User: The target is the chemotaxis protein CheY from Chitinivibrionales: MAYTILIADDSEVIRGSLERTIGMTRLPVKHIISVEDGAQALKVLQEQWVDILFTDIHMPNMNGVELITRMHESSDLAQIPAAVISSEASQKRIDQLTALGVCGYIKKPFTPEKIRALILTTLGGWDEAE

My starting design is a 77-residue minibinder: RRYELFKLFSKKEQEEFVALVKEMDEKDESRAAIHKKLEEFVKNSSAKVLAKAVEEAKKKGDKSDLHMLFMVGKALN

In silico complex, binder last:
């Protein structure tokens, strides 16, 4: 199974670094789509099947909390796993995101090992038929 | 649990389902289009208990069974 991965982060440097890091996981990846804010992320989520979202918290126009909230409220989008990649988050913010069903939290800097582990924990169980 | 819903289809339907999922995935169909096509497949299938469950879940805005079925279909391709 090849994954379609969406990245939402307002930093071009972080988006590029995360794309490279995902490549280093050696996981089967069909598409990596990167966008600069939550509004663009929602558009992508509606236009094609995304297997997992990686989102920053602080973005212009629509931040990561708003994005995840909108996904949770949508019957079409609520089942899409979302993980947060952030420089820093208060425990209050982490608790809020956990209540919305976020599948993981990775503090920057991210590593291929952490990204691989999160993807496999979240999506890897679908490839076992017996 | 992941394959329990898929196994409710007849063997012929299982083959048809996997082919349908492969086509939708290769075409990069939208999430809404995938949900709609899977709903119709389940509704028209011999798996009447599953069809009822999907219809009832839809009334609550719950598409988790359709999500599971699509992921299973992708995994089998």

Where does it sit?

Advisor: It covers a patch around the target's Trp49 and Trp126. The binder's helix 5 lies across both, while Arg31 and Ile34 of helix 3 also meet Trp49. Polar contacts reach the target's Lys30, Asp51 and Asp76. All structures and binding effects here come from prediction, not laboratory measurement.

User: What does R31K/F70N do to the binder?

Advisor: It underperforms badly in silico. The binder's Arg31 and Phe70 both lie against the target's Trp49, and Arg31 also hydrogen-bonds to the backbone of target Asp76. The variant cannot be placed reliably, and neither substitution can be blamed individually.

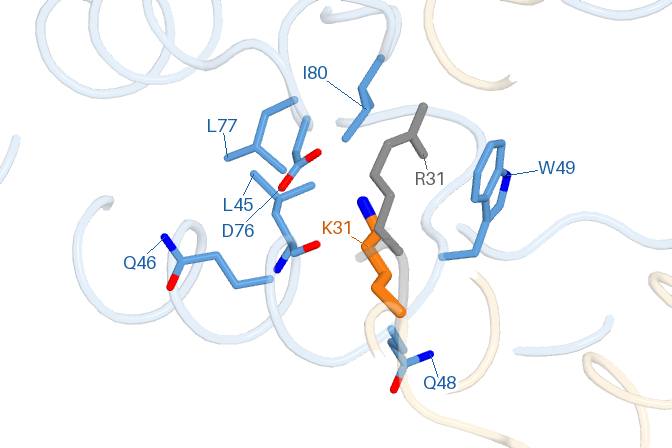
R31K overlaid on the earlier pose near target Trp49, Asp76 and Ile80, with the old side chain gray, the new one orange and target residues blue. Here and below, any dashes link polar atoms that lie close in one sampled model; the text counts only contacts that most of the models share.

User: And F70L alone?

Advisor: It is a far poorer predicted binder, again without a dependable pose. Leucine keeps position 70 hydrophobic, so the target's Trp49 seems to need something more, probably a broad, flat ring.

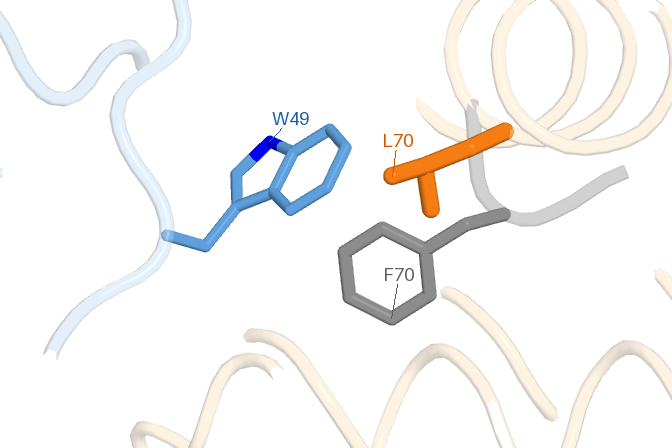
F70L beside target Trp49.

User: What about R2K/F70N?

Advisor: The pair is predicted to destabilize the complex severely. The binder's Arg2 normally touches target Gly125 and Trp126 and hydrogen-bonds to the Gly125 backbone, but no trustworthy pose emerges here. Losing the ring at 70 could be enough to explain that.

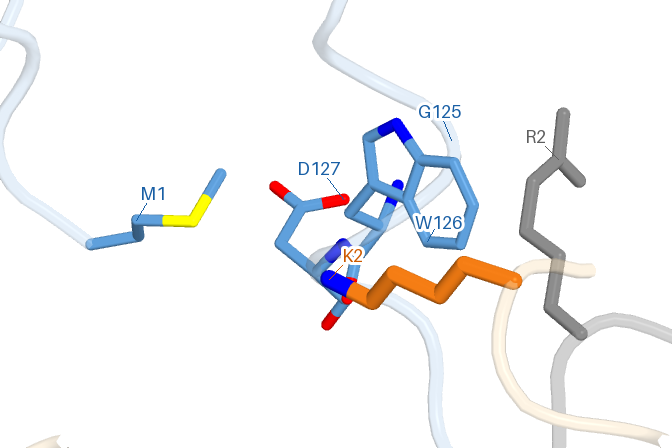
R2K overlaid on the earlier pose near target Gly125 and Trp126.

User: How does H35I/M71R fare?

Advisor: It underperforms by a wide margin in silico. Binder position 35 loses its hydrogen bond to target Asp76. The binder's Met71 spans target Met1, Trp49 and Trp126, whereas arginine keeps only Trp126 and bonds to the Thr122 backbone. A charge may suit this nonpolar spot poorly, though either substitution could be responsible.

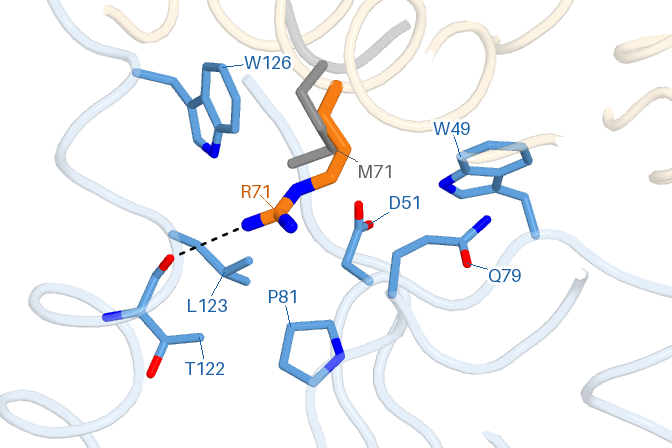
M71R among target Trp49, Thr122 and Trp126.

User: What happens with E26D/N77Q?

Advisor: This is a better predicted binder and becomes the working design. The contacts don't explain why: binder residue 26 only grazes target Lys30 before and after, and residue 77 has no lasting target contact either way.

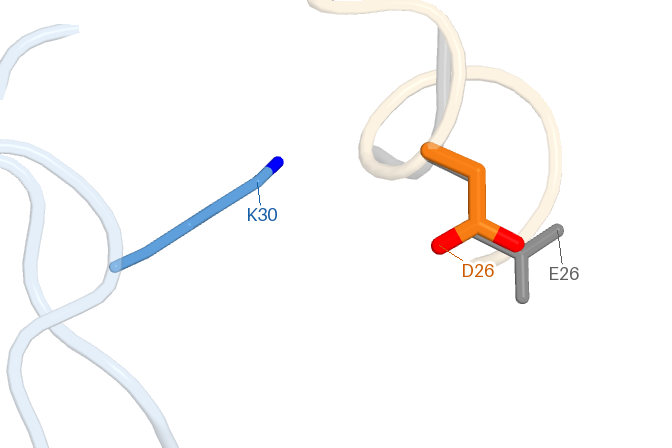
E26D near target Lys30.

User: What does F70V/K74Y do on that background?

Advisor: It is predicted to destabilize the complex greatly, leaving the pose uncertain. Valine removes the ring facing target Trp49, and tyrosine cannot replace the salt bridge from the binder's Lys74 to target Asp51. Both losses may matter.

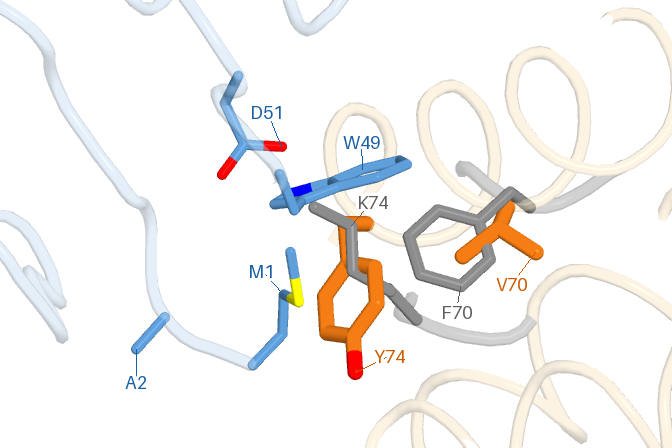
F70V/K74Y with target Met1, Trp49 and Asp51.

User: And A32G/I34F, in helix 3?

Advisor: The result is a much poorer predicted binder, though the contacts look alike. Binder residue 34 still meets target Trp49, and residue 32 still only brushes target Asp76. Glycine may loosen the helix, or phenylalanine may crowd the site.

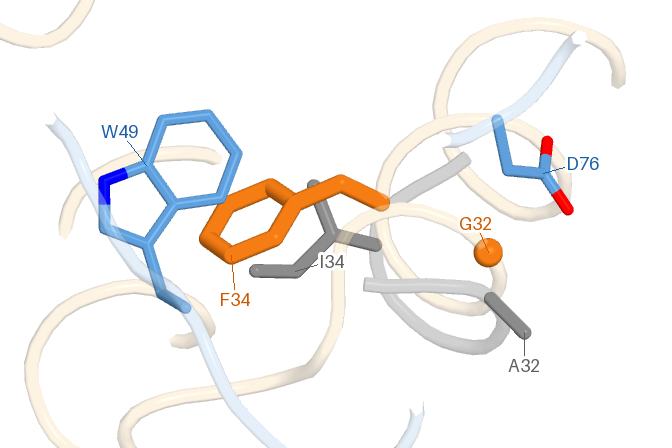
A32G/I34F near target Trp49 and Asp76.

User: What about M71Q by itself?

Advisor: It underperforms the working design in silico. Glutamine still reaches both target tryptophans but loses target Met1. Together with the arginine variant, this suggests that binder position 71 favors a flexible, nonpolar side chain.

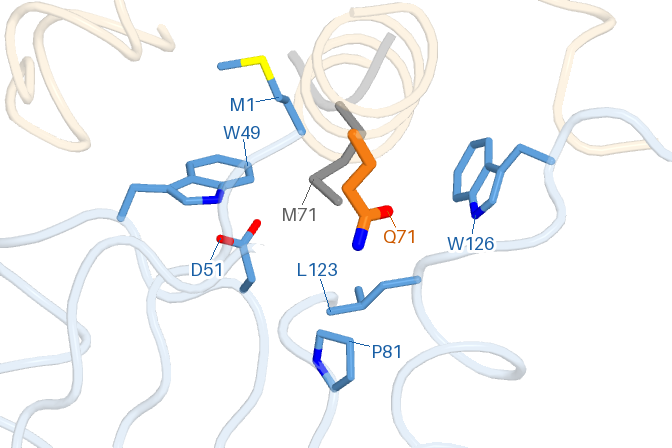
M71Q among target Met1, Trp49 and Trp126.

User: How does F70Y turn out?

Advisor: It is predicted to stabilize the complex and joins the working design. Tyrosine keeps a ring against target Trp49, which fits the idea that this position needs an aromatic. The hydroxyl shows no bond of its own, so the gain may be indirect. The binder's Arg31 adds a salt bridge to target Asp76 and a backbone hydrogen bond to Glu47, and binder Gly61 bonds to target Ser75.

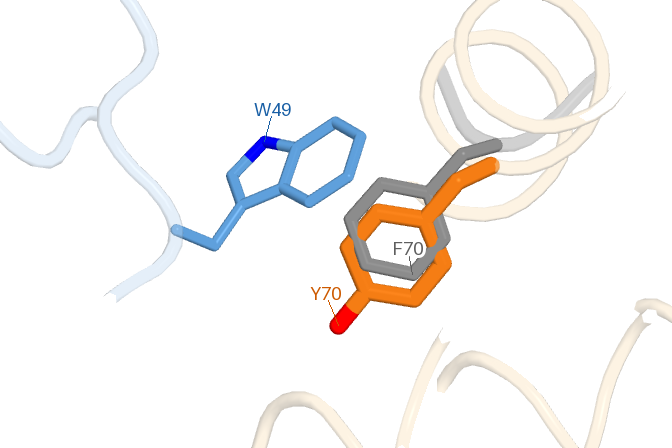
F70Y against target Trp49.

User: What does V49T/H67Y do?

Advisor: It outperforms the working design in silico, so both substitutions are carried forward. Binder residue 49 stays clear of the target. At binder position 67, tyrosine retains histidine's contacts with target Trp49 and Gln79, gives up Ile80 and adds a hydrogen bond to the Gln79 backbone. That bond is a plausible cause, but this round does not isolate it.

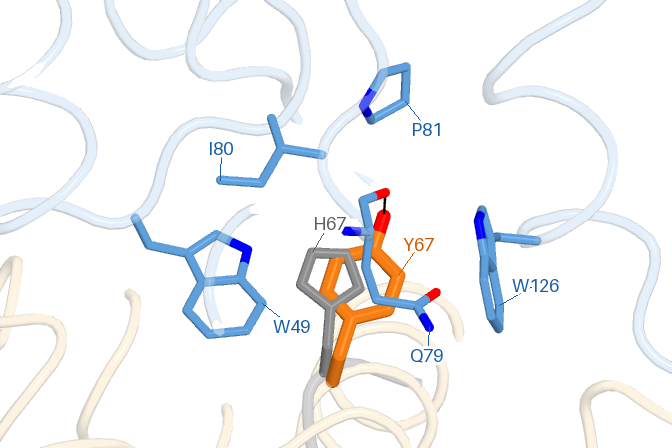
H67Y near target Trp49, Gln79 and Ile80.

User: And R2K/A75Y?

Advisor: That gives a poorer predicted binder. The binder's Ala75 touches only target Trp126, while tyrosine also reaches Met1, Asp127 and the Leu123 backbone. Lysine at binder position 2, however, loses arginine's hold on target Gly125. Either that loss or the added bulk may outweigh the new contacts.

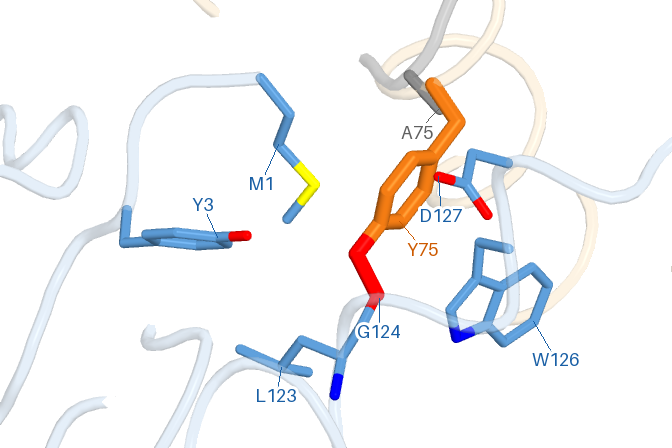
A75Y among target Met1, Leu123, Trp126 and Asp127.

User: What about I34V?

Advisor: It is predicted to destabilize the complex. Valine still touches target Trp49, but the binder's Arg31 loses its salt bridge to target Asp76 and its backbone bond to Glu47. Isoleucine's extra carbon may help seat helix 3.

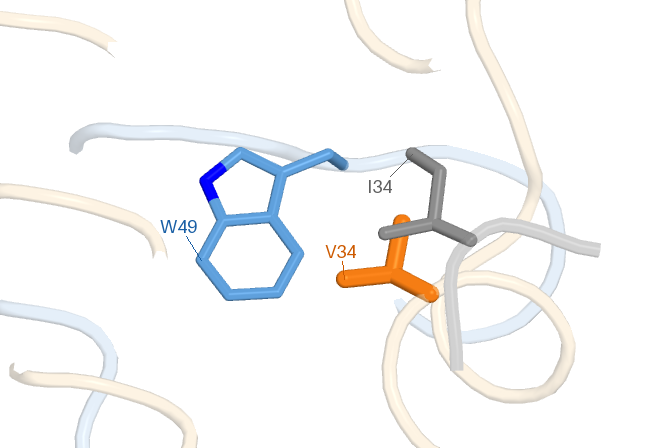
I34V beside target Trp49.

User: And V72A?

Advisor: It performs about the same in silico and is not kept. Alanine largely withdraws from target Trp126, while the binder's Tyr3 gains contact with that ring. Valine's contribution appears modest or replaceable.

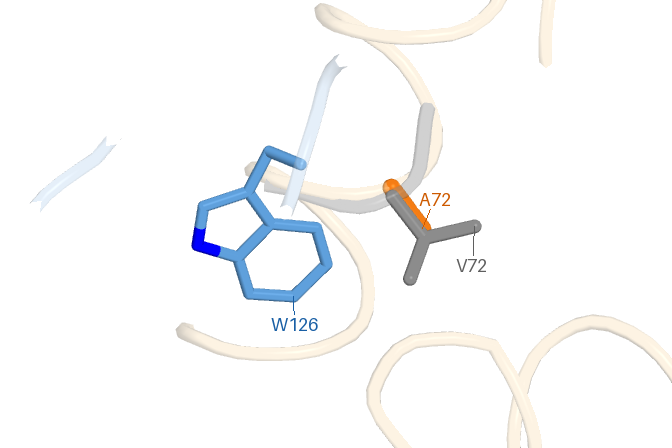
V72A beside target Trp126.

User: How does S64E/K74R compare?

Advisor: It underperforms in silico. Binder residue 64 remains at the fringe of target Gln79. Arginine at 74 preserves the Met1 contact and Asp51 salt bridge on the target and adds a bond to the Ala2 backbone. Elsewhere, the binder's Tyr3 loses its backbone partner at target Trp126, so a local gain may carry a distant cost.

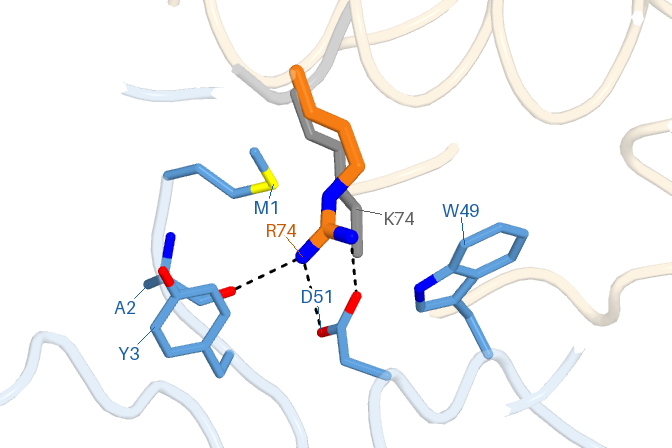
K74R near target Met1, Ala2 and Asp51.

User: What happens with Y3L/R31Y?

Advisor: It is a poorer predicted binder. Leucine at binder position 3 cannot make tyrosine's hydrogen bond to the target's Trp126 backbone. Tyrosine at binder position 31 nestles among target Leu45, Trp49, Val50 and Ile80 and bonds to the Val50 backbone, but gives up arginine's links to Asp76. The lost polar contacts may count for more than the extra packing.

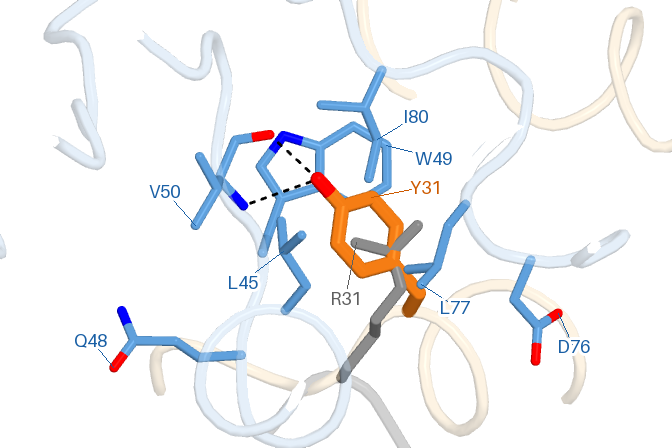
R31Y among target Leu45, Trp49, Val50, Asp76 and Ile80.

User: What about D28N/A75K?

Advisor: The pair is predicted to destabilize the complex sharply. Neutral asparagine at binder position 28 trades a salt bridge with target Lys30 for a hydrogen bond and loses target His31. Lysine at binder position 75 gains a salt bridge to target Asp127, which apparently does not compensate and may bring crowding.

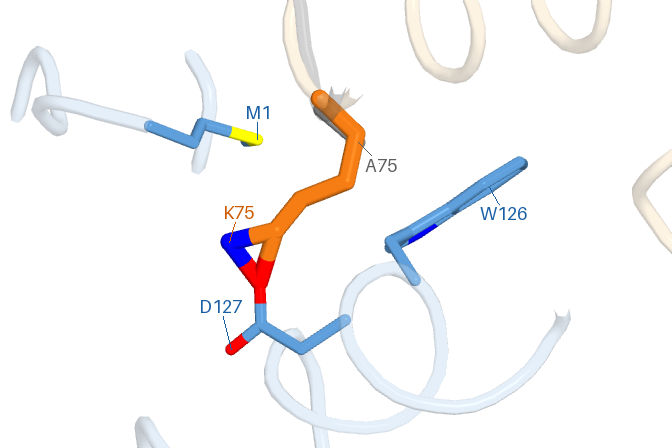
A75K near target Trp126 and Asp127.

User: And S30A/S64G?

Advisor: It underperforms heavily in silico. These binder serines only skim target Glu47 and Gln79, as do their replacements. Yet the pose moves, with binder Arg2 leaving target Gly125 and binder Lys63 leaving target Asp76. The serines may support the binder's own shape, and glycine could weaken helix 5.

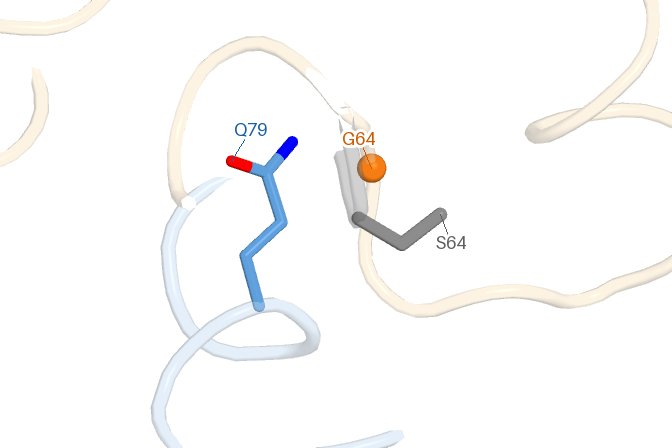
S64G near target Gln79, with the old binder overlaid on the new pose.

User: Which design comes out best overall?

Advisor: The one carrying E26D/V49T/H67Y/F70Y/N77Q, a far better predicted binder than the start, with a confidently modelled interface: RRYELFKLFSKKEQEEFVALVKEMDDKDESRAAIHKKLEEFVKNSSAKTLAKAVEEAKKKGDKSDLYMLYMVGKALQ

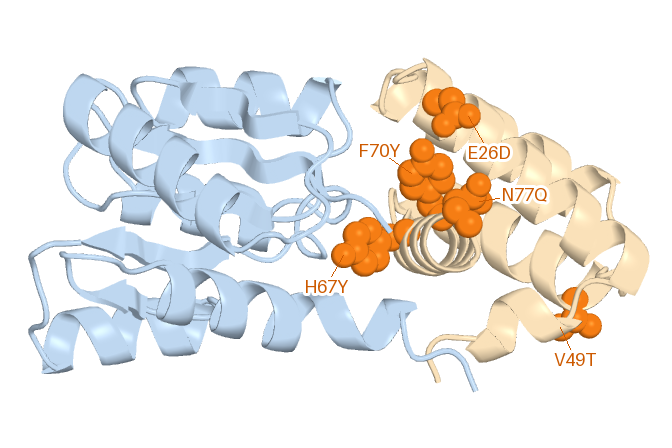
The final complex, with the target pale blue, the binder pale orange and side chains that differ from the start as orange spheres.

User: So what does this target want from a binder?

Advisor: The predictions favor close cover of its two tryptophans. Around target Trp49, they favor an aromatic at binder position 70, preferably tyrosine, and isoleucine at 34. Tyr67, which also bonds to the target's Gln79 backbone, probably helps. The binder's Met71 bridges to target Trp126, where binder Met68 and Ala75 add nonpolar contact and position 72 tolerates a smaller residue.

At the rim, the favored design pairs binder Asp25 and Asp28 with target Lys30, binder Arg31 with target Asp76, and binder Lys74 with target Asp51. Its Arg2 and Tyr3 bond to the backbone of target Gly125 and Trp126. Substitutions at these positions appear only in pairs, if at all, so their individual weight is uncertain.

The predictions argue against removing the ring at 70, making 71 polar or shortening 34. More tentatively, they disfavor large side chains at 75, new glycines in helices and giving up established polar links for additional contacts.